The target is a bacterial acylphosphatase, a member of a family of small enzymes that split acyl phosphates. The binder is an antibody Fv with a heavy-chain and a light-chain variable domain. Numbering is sequential along each chain shown.

Target sequence: MKQVYLLVSGFVQGVGYRAFVRREAEKLGLTGWVRNLSDNRVEVVVQSSDKKTLEKFVKICEKGPFLAEVRDTAIEWQEPSETFSEFEQKPSV
Starting design, heavy-chain then light-chain: VH: QVQLKQSGPGLVQPSQSLSITCTVSGFSLSKFNIHWVRQSPGKGLEWLGVIYGNGKKRYNTPFTSRLSINKDNSKSQVFFKMNSLQSNDTAIYYCARGFEPGKNTPAYWGQGTLVTVSA VL: DILLTQSPVILSVSPGERVSFSCRASQSVRMFFHWYQQRTNGSPRLLIKYILQKIDGIPSRFSGSGSGTDFTLSINSVESEDIADYYCQQHNDKPYTFGAGTKLELK

In silico complex, binder last:
Amino acid sequence: MKQVYLLVSGFVQGVGYRAFVRREAEKLGLTGWVRNLSDNRVEVVVQSSDKKTLEKFVKICEKGPFLAEVRDTAIEWQEPSETFSEFEQKPSV
Amino acid sequence: QVQLKQSGPGLVQPSQSLSITCTVSGFSLSKFNIHWVRQSPGKGLEWLGVIYGNGKKRYNTPFTSRLSINKDNSKSQVFFKMNSLQSNDTAIYYCARGFEPGKNTPAYWGQGTLVTVSA
Amino acid sequence: DILLTQSPVILSVSPGERVSFSCRASQSVRMFFHWYQQRTNGSPRLLIKYILQKIDGIPSRFSGSGSGTDFTLSINSVESEDIADYYCQQHNDKPYTFGAGTKLELK
Repeated sequence: MKQVYLLVSGFVQGVGYRAFVRREAEKLGLTGWVRNLSDNRVEVVVQSSDKKTLEKFVKICEKGPFLAEVRDTAIEWQEPSETFSEFEQKPSV
Repeated sequence: QVQLKQSGPGLVQPSQSLSITCTVSGFSLSKFNIHWVRQSPGKGLEWLGVIYGNGKKRYNTPFTSRLSINKDNSKSQVFFKMNSLQSNDTAIYYCARGFEPGKNTPAYWGQGTLVTVSA
Repeated sequence: DILLTQSPVILSVSPGERVSFSCRASQSVRMFFHWYQQRTNGSPRLLIKYILQKIDGIPSRFSGSGSGTDFTLSINSVESEDIADYYCQQHNDKPYTFGAGTKLELK
């Protein structure tokens, strides 16, 4: 099991970014969550046993949906300490 | 309430070993990463290593041969051991928890353990 | 190792003044950059994570800014309780590293 944390900046709130991320994660069979931050950024946590699928998902998030403008994406490979059963949109913080 | 309580201060002879127990409450060690950081006049704040919620470990390179971090999730305890101490290992040693599960931003810190290595 | 260089070493100001703390990284730390406060005899206290996200309970007078290699912590009206050492920290690359600190003191 591998885990990636993404922090996404740009014009990424109010443009369908979180719904896009959830949909793409579900298509790839990925679990985790996405949420808006009060500083206009978006953060994502995603898990899979397949590193290649996670790398593909990272590239999808860097592109974003048509209306978004992703200016920067910072990623961190993490050690998973829990298993997620679905991909969730969490409350904004 | 999140707390990290460290075992008391130590006086250590040169070439001896240091052991510190970090006892935690208010969260599960199986979900959070615990970092160890020391603070000395010569080198300031220095990251020593981490034990992850899943039990994996990573040490700062200069310490890999003499540092051992272990934990017992059921006892809510993290064990720090460093061998072959010298006078320049005199420092305050801290354990610190990540902000959220899986996060590596040390956010909740123990009170620190002053370790003095006699000259 | 990523070197974090803080300037100045000491900031001496009057109460109510605006102050800024500078931290420069030897290479990009992207957004994995944080600020800590340490009062005399205290443990480090996380103030701001990921450049600009203020921790709950931190006064509104504190703010963070910057990107990549250049970062700033600001206090828009210094109070006596803000007297402390301030450290920057990165977790973009292991080993995680801290700056040497800036001491804030009152005139």

In the starting model both chains share the target surface. Heavy-chain Tyr52, Asn54 and Lys56 gather at target Glu79, and heavy-chain Lys31 reaches target Ser81 through its backbone. Heavy-chain Glu100 and Lys103 pair with target Arg35 and Glu43. Light-chain Met31, Phe32 and Tyr50 cover a patch that includes target Tyr5, Leu7 and Ala74. Every structure here, and every shift in binding, is a computer prediction and not a laboratory measurement.

Each problem asks how a candidate compares with the template, the best design so far. The first template is the starting design.

## Candidate 1: heavy-chain position 31

**Problem.** Aspartate in place of heavy-chain Lys31, in the first heavy-chain loop. The lysine's backbone hydrogen-bonds to target Ser81. What does reversing the side chain's charge do?

**Solution.** A predicted loss, so the template stays as it is. The backbone hydrogen bond to target Ser81 survives, so the listed contact does not explain the result. One possible reason is that a negative charge suits this edge poorly, since acidic target Glu82 is next to Ser81 in sequence.

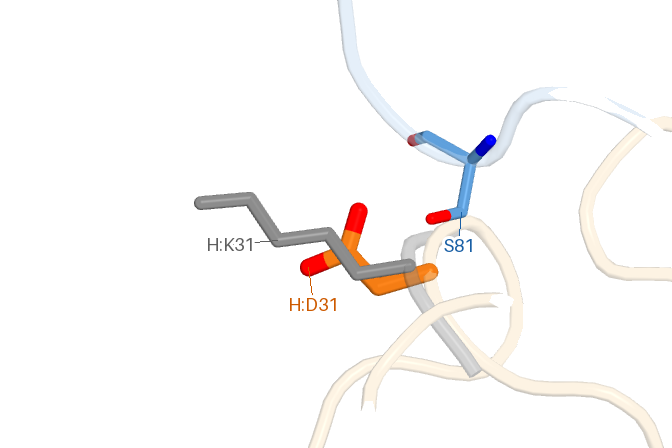
Aspartate in place of heavy-chain Lys31, near target Ser81, with the old side chain gray, the new one orange and target residues blue. Only one of the repeated predictions is pictured each time, with dashes for its possible hydrogen bonds; the description keeps to bonds found in a majority of the models.

## Candidate 2: heavy-chain position 52

**Problem.** Arginine in place of heavy-chain Tyr52, in the second heavy-chain loop. The tyrosine lies against target Glu79. Does a positive charge do better beside this acid?

**Solution.** The substitution brings a large predicted loss and is dropped. The model finds no reliable placement for the arginine. Charge alone would suggest attraction to target Glu79, so the contacts leave this result unexplained.

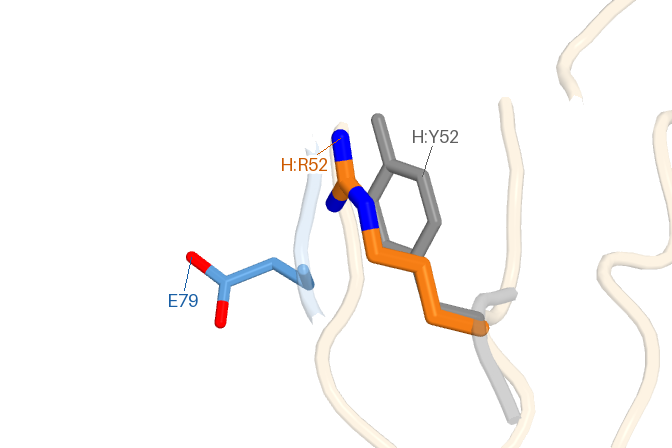
Arginine in place of heavy-chain Tyr52, near target Glu79.

## Candidate 3: light-chain position 30

**Problem.** Lysine in place of light-chain Arg30, in the first light-chain loop. The arginine packs against target Ala74, and its side chain hydrogen-bonds to the backbone of target Ile75. What happens when the charge stays but the side chain changes?

**Solution.** Here there is a predicted gain, and the lysine joins the template. It keeps the contact with target Ala74, gives up the hydrogen bond to Ile75 and forms a salt bridge with target Asp72. That pairing of opposite charges is a likely reason for the gain.

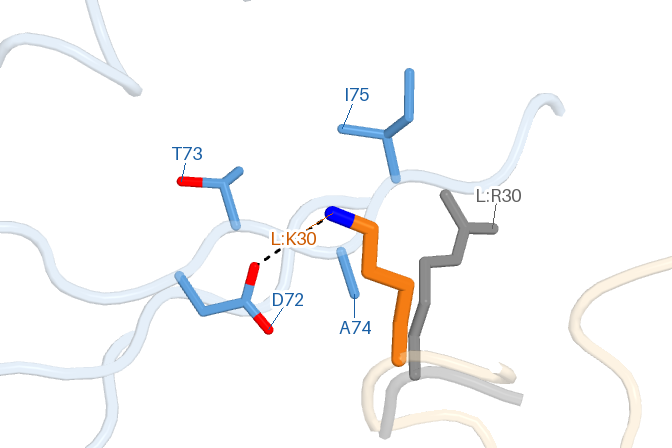
Lysine in place of light-chain Arg30, near target Asp72, Thr73, Ala74 and Ile75.

## Candidate 4: heavy-chain positions 52 and 100

**Problem.** Two substitutions together: histidine in place of heavy-chain Tyr52, and tyrosine in place of heavy-chain Glu100 in the third loop. Tyr52 rests on target Glu79, while Glu100 forms a salt bridge with target Arg35. Can the interface absorb both?

**Solution.** The pair costs a large predicted loss, and the template is unchanged. Neither new side chain is placed with confidence. Tyrosine cannot supply the negative charge that paired with target Arg35, which may contribute, but the trial cannot divide the blame.

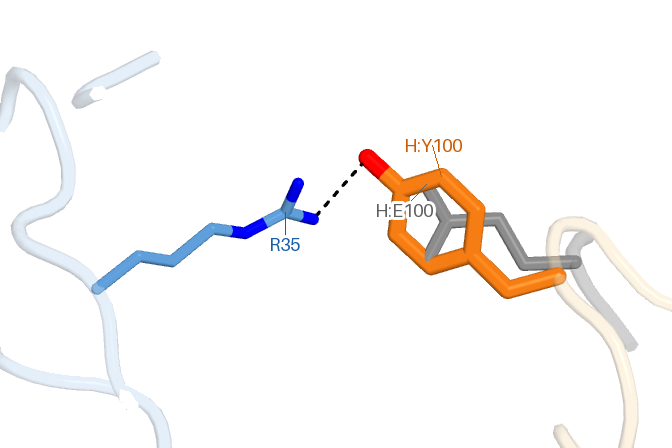
Tyrosine in place of heavy-chain Glu100, near target Arg35.

## Candidate 5: heavy-chain position 101

**Problem.** Tyrosine in place of heavy-chain Pro101, in the third loop. The proline makes only marginal contact with target Ser81 and Glu82. Is there room to gain by adding an aromatic ring?

**Solution.** The prediction is a large loss, and Pro101 remains. The tyrosine does find target Trp33, and light-chain Met31 now touches target Arg41. However, the salt bridge between light-chain Lys30 and target Asp72 disappears. Perhaps the bulkier side chain gains its own contact at the expense of the wider fit.

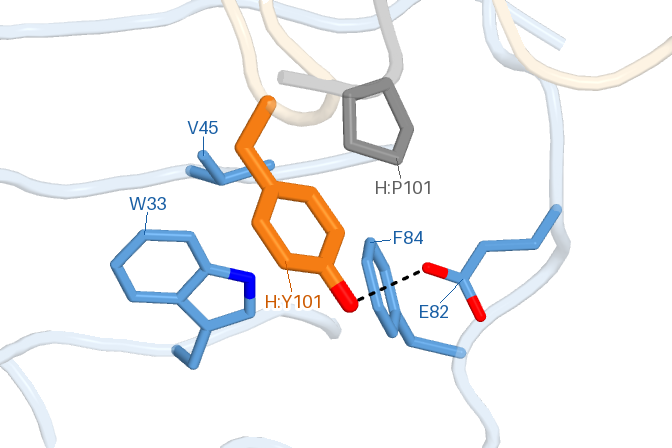
Tyrosine in place of heavy-chain Pro101, near target Trp33, Val45, Glu82 and Phe84, with the old binder laid onto the new pose.

## Candidate 6: light-chain position 50

**Problem.** Tryptophan in place of light-chain Tyr50, in the second light-chain loop. The tyrosine packs against target Tyr5 and Leu7, and its backbone hydrogen-bonds to target Arg41. Does a larger aromatic side chain serve as well?

**Solution.** It does not, according to the model: the predicted loss is large and the template keeps its tyrosine. The tryptophan has no dependable placement. Its extra size may be hard to accommodate here.

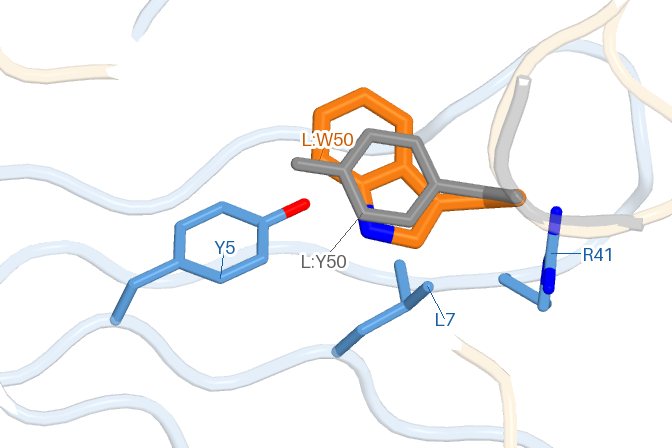
Tryptophan in place of light-chain Tyr50, near target Tyr5, Leu7 and Arg41.

## Candidate 7: light-chain position 31

**Problem.** Aspartate in place of light-chain Met31, in the first light-chain loop. In the template the methionine packs against target Leu7, Ser9, Asp72, Thr73 and Ala74. Can a charged side chain replace this broad contact?

**Solution.** A predicted loss follows, and the methionine stays. The aspartate gains a salt bridge with target Arg41 but keeps packing only on target Leu7 and Ala74. It also sits near target Asp72, whose salt bridge with light-chain Lys30 is gone. Repulsion between the two acids is a plausible reason.

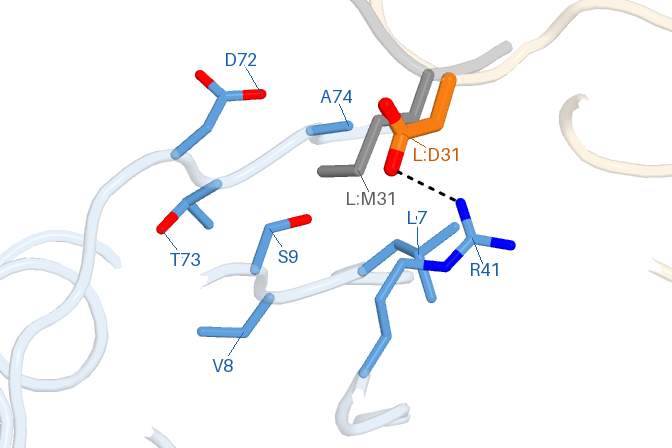
Aspartate in place of light-chain Met31, near target Leu7, Val8, Ser9, Arg41, Asp72, Thr73 and Ala74.

## Candidate 8: heavy-chain position 54 and light-chain position 52

**Problem.** Aspartate in place of heavy-chain Asn54, joined by lysine in place of light-chain Leu52. Asn54 hydrogen-bonds to target Glu79; Leu52 packs against target Asp39 and Arg41. What do two new charges do?

**Solution.** Together they bring a large predicted loss, so neither is carried forward. The binder shifts to a different pose, where Asp54 pairs with target Arg71 and Lys52 with target Glu76. New salt bridges evidently do not guarantee a better prediction, and the separate effects remain unknown.

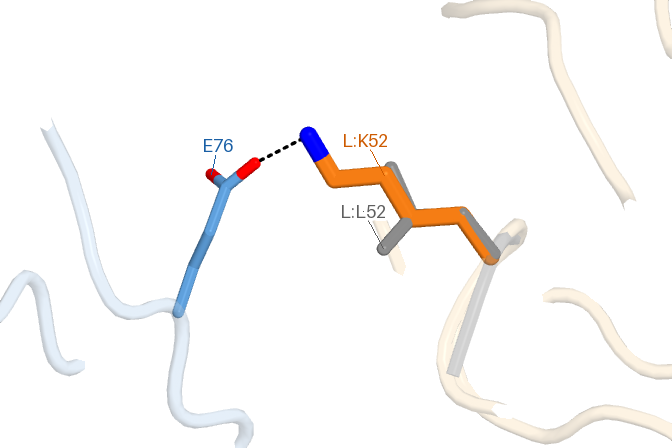
Lysine in place of light-chain Leu52, near target Glu76, with the old binder laid onto the new pose.

## Candidate 9: heavy-chain position 31 again

**Problem.** Aspartate in place of heavy-chain Lys31, now on the template that carries light-chain Lys30. The old residue still offers a backbone hydrogen bond to target Ser81. Does the new background alter the answer?

**Solution.** The direction is the same, but the predicted loss is now large. The template does not move. The hydrogen bond to target Ser81 persists once more, and the small contact changes elsewhere do not explain the greater drop. An unfavorable negative charge remains only a possibility.

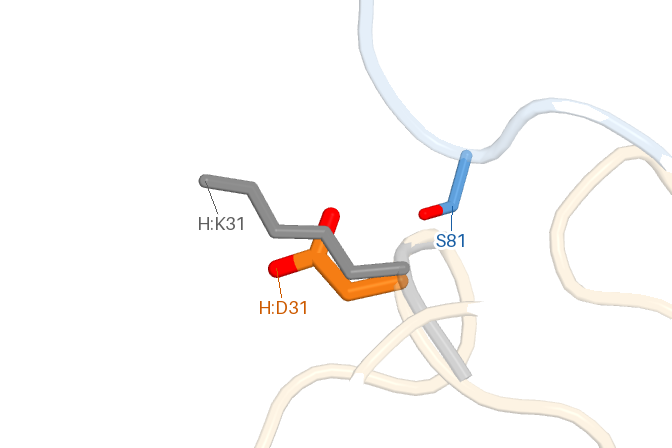
Aspartate in place of heavy-chain Lys31 on the newer template, near target Ser81.

## Candidate 10: heavy-chain position 31 and light-chain position 91

**Problem.** Phenylalanine in place of heavy-chain Lys31, with arginine in place of light-chain His91. Lys31 has its backbone bond to target Ser81, and His91, in the third light-chain loop, hydrogen-bonds to target Glu76. How does the pair fare?

**Solution.** Another large predicted loss, and both original residues stay. Neither newcomer is positioned reliably, so the model gives no sound contacts from which to argue. The two effects cannot be separated.

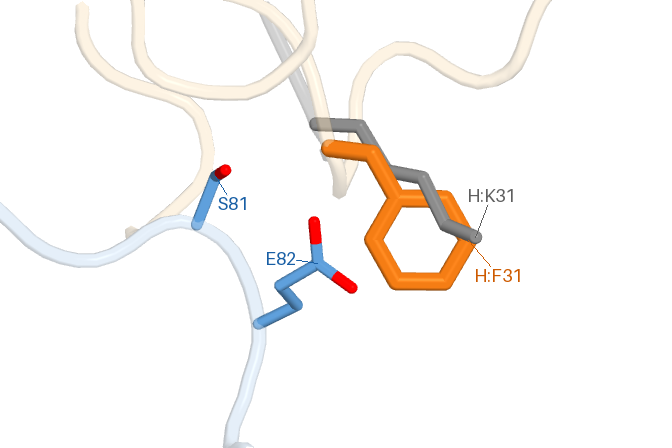
Phenylalanine in place of heavy-chain Lys31, near target Ser81 and Glu82.

## Candidate 11: heavy-chain positions 52 and 102

**Problem.** Histidine in place of heavy-chain Tyr52, and phenylalanine in place of heavy-chain Gly102 in the third loop. Tyr52 packs on target Glu79; Gly102 only grazes target Gln78, Glu79 and Ser81. What can this combination offer?

**Solution.** The pair earns a predicted gain, and both substitutions enter the template. His52 keeps the contact with target Glu79. Phe102 packs against target Tyr5, Trp33 and Val45, and its backbone hydrogen-bonds to target Gln78. Heavy-chain Lys103 now hydrogen-bonds to target Tyr5. The new nonpolar, aromatic contact probably helps, though the histidine's share is not isolated.

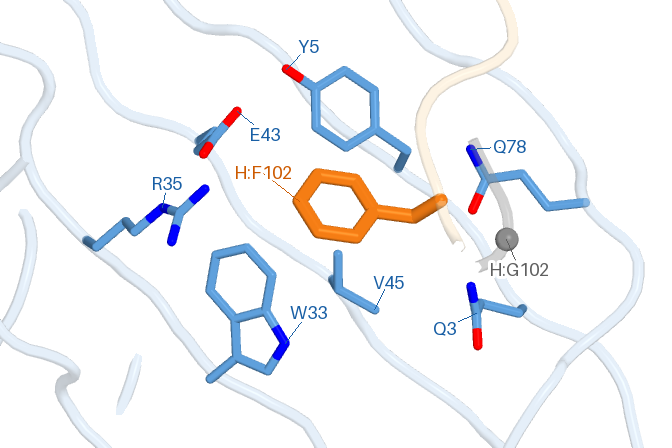
Phenylalanine in place of heavy-chain Gly102, near target Gln3, Tyr5, Trp33, Arg35, Glu43, Val45 and Gln78.

## Candidate 12: heavy-chain position 54 and light-chain position 53

**Problem.** Glutamine in place of heavy-chain Asn54, plus glutamate in place of light-chain Gln53. Asn54 hydrogen-bonds to target Glu79, while Gln53 has slight contact with target Asp39 and Arg41. Is this milder pair tolerated?

**Solution.** The model reports a predicted loss, and the template stands. Gln54 keeps the hydrogen bond and adds packing on target Glu79. Glu53 lies close to target Asp39, where like charges may repel, but the joint test cannot assign the loss to it.

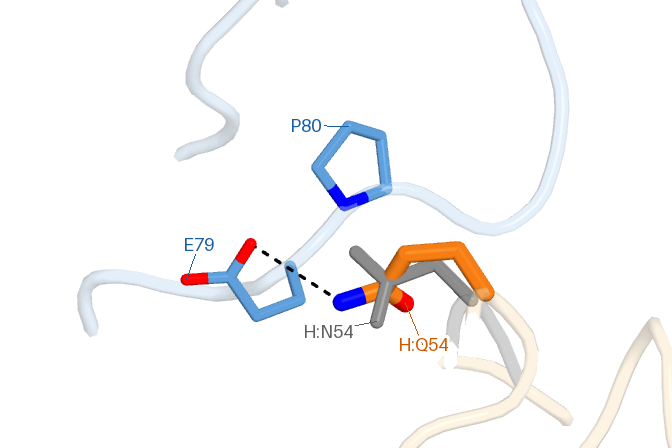
Glutamine in place of heavy-chain Asn54, near target Glu79 and Pro80.

## Candidate 13: light-chain positions 32 and 49

**Problem.** Arginine in place of light-chain Phe32, and asparagine in place of light-chain Lys49 in the framework. Phe32 packs against target Tyr5, Ala74, Ile75 and Glu76; Lys49 is at the fringe of target Arg41. Can a polar side chain take over from the ring?

**Solution.** The result is a large predicted loss, and the template is kept. Arg32 hydrogen-bonds to the backbone of target Ile75 and packs on Glu76, but contact with target Tyr5 and Ala74 is lost. So is the salt bridge between heavy-chain Glu100 and target Arg35. Losing the nonpolar ring may matter, although Asn49 changed too.

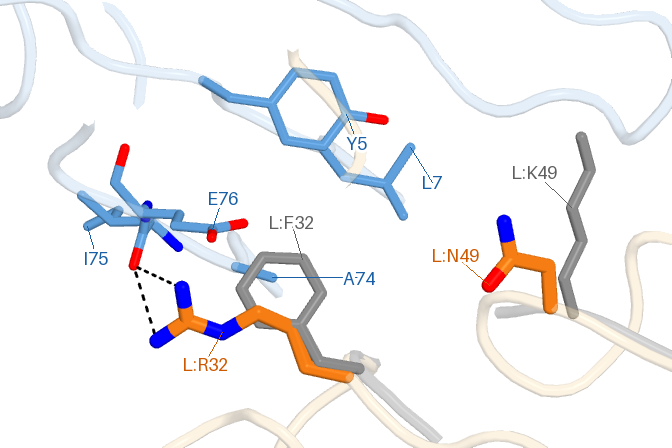
Arginine in place of light-chain Phe32 and asparagine in place of light-chain Lys49, near target Tyr5, Leu7, Ala74, Ile75 and Glu76.

## Candidate 14: heavy-chain position 56

**Problem.** Alanine in place of heavy-chain Lys56, in the second loop. The lysine packs on target Glu79 and forms a salt bridge with it. How much does that charge contribute?

**Solution.** Little, it seems: predicted binding is about level with the template, which retains the lysine. Ala56 still touches target Glu79 without the salt bridge. Other neighbors at this acid may be enough to hold the contact.

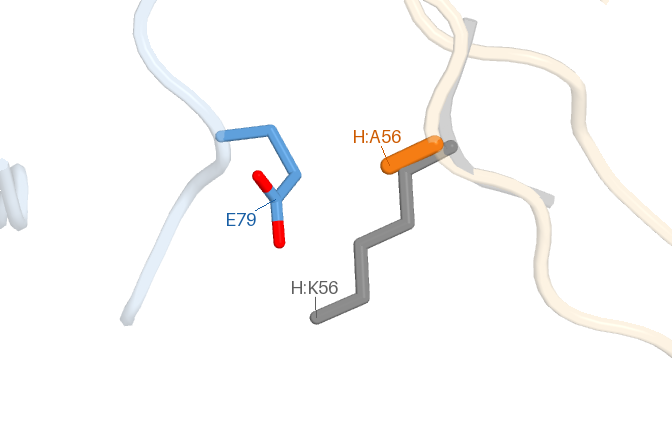
Alanine in place of heavy-chain Lys56, near target Glu79.

## Candidate 15: heavy-chain position 100

**Problem.** Arginine in place of heavy-chain Glu100. The glutamate forms a salt bridge with target Arg35 but also sits near the like charge of target Glu43. Does reversing the charge resolve the conflict?

**Solution.** It trades one conflict for another, with a large predicted loss, and Glu100 stays. Arg100 pairs with target Glu43 but faces target Arg35. Heavy-chain Phe102 also loses its contacts with target Tyr5 and Trp33 and its backbone bond to Gln78. Repulsion from target Arg35 is a likely factor.

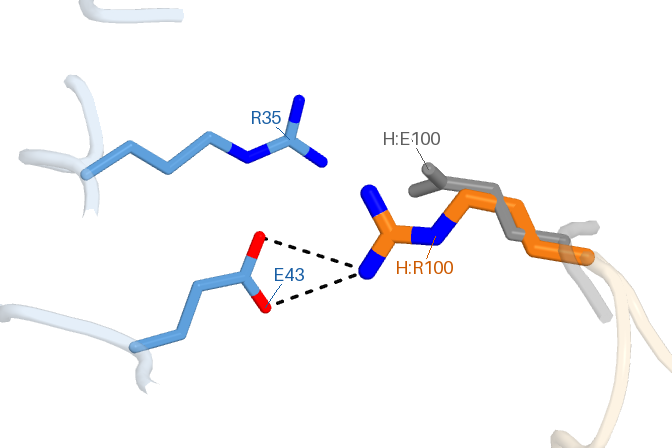
Arginine in place of heavy-chain Glu100, near target Arg35 and Glu43.

## Candidate 16: heavy-chain position 102

**Problem.** Tyrosine in place of heavy-chain Phe102. The phenylalanine packs on target Tyr5, Trp33 and Val45, with a backbone hydrogen bond to target Gln78. What does one added hydroxyl change?

**Solution.** The outcome is a predicted loss, leaving Phe102 in the template. Tyr102 turns to target Gln3, Gln78 and Glu82, and hydrogen-bonds to Glu82. It abandons the packing on target Tyr5, Trp33 and Val45. The more polar ring probably suits that patch less well.

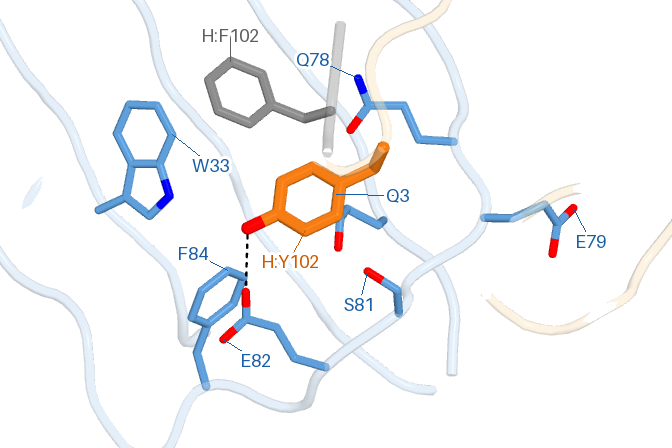
Tyrosine in place of heavy-chain Phe102, near target Gln3, Trp33, Gln78, Glu79, Ser81, Glu82 and Phe84.

## The final design

The best design carries light-chain Lys30, heavy-chain His52 and heavy-chain Phe102, a large predicted gain over the start.

Final design, heavy-chain then light-chain: VH: QVQLKQSGPGLVQPSQSLSITCTVSGFSLSKFNIHWVRQSPGKGLEWLGVIHGNGKKRYNTPFTSRLSINKDNSKSQVFFKMNSLQSNDTAIYYCARGFEPFKNTPAYWGQGTLVTVSA VL: DILLTQSPVILSVSPGERVSFSCRASQSVKMFFHWYQQRTNGSPRLLIKYILQKIDGIPSRFSGSGSGTDFTLSINSVESEDIADYYCQQHNDKPYTFGAGTKLELK

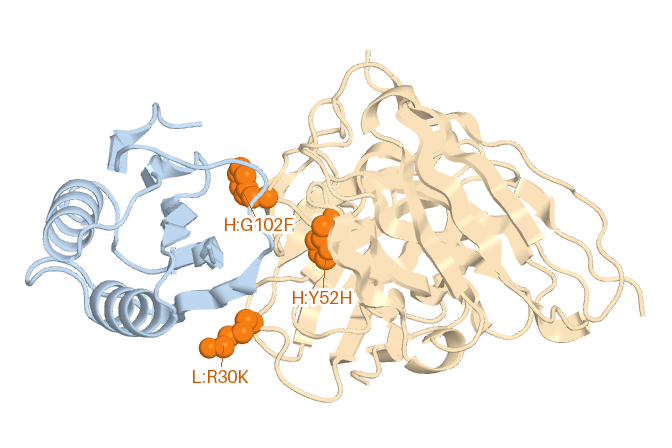
The whole final complex, with the target pale blue, the binder pale orange and the side chains that differ from the start as orange spheres.

## What this target wants from a binder

The predictions favor a nonpolar aromatic side chain at heavy-chain 102, set against target Tyr5, Trp33 and Val45; phenylalanine outranks tyrosine there. They favor acidic Glu100 facing target Arg35, and lysine at light-chain 30 facing target Asp72. Light-chain Met31 and Tyr50 are best left nonpolar and tyrosine respectively. Light-chain Phe32 also looks worth keeping, though its only test included a second substitution.

At target Glu79, histidine at heavy-chain 52 appears in the final design but was never tested alone, while arginine there fared badly. The charge on heavy-chain Lys56 seems dispensable. Heavy-chain Lys31 is better not made aspartate, for reasons the contacts do not show.

The predictions advise against bulk at heavy-chain Pro101, and against placing like charges face to face. They also caution against counting salt bridges: several losing candidates gained one while broader packing or the original pose was lost.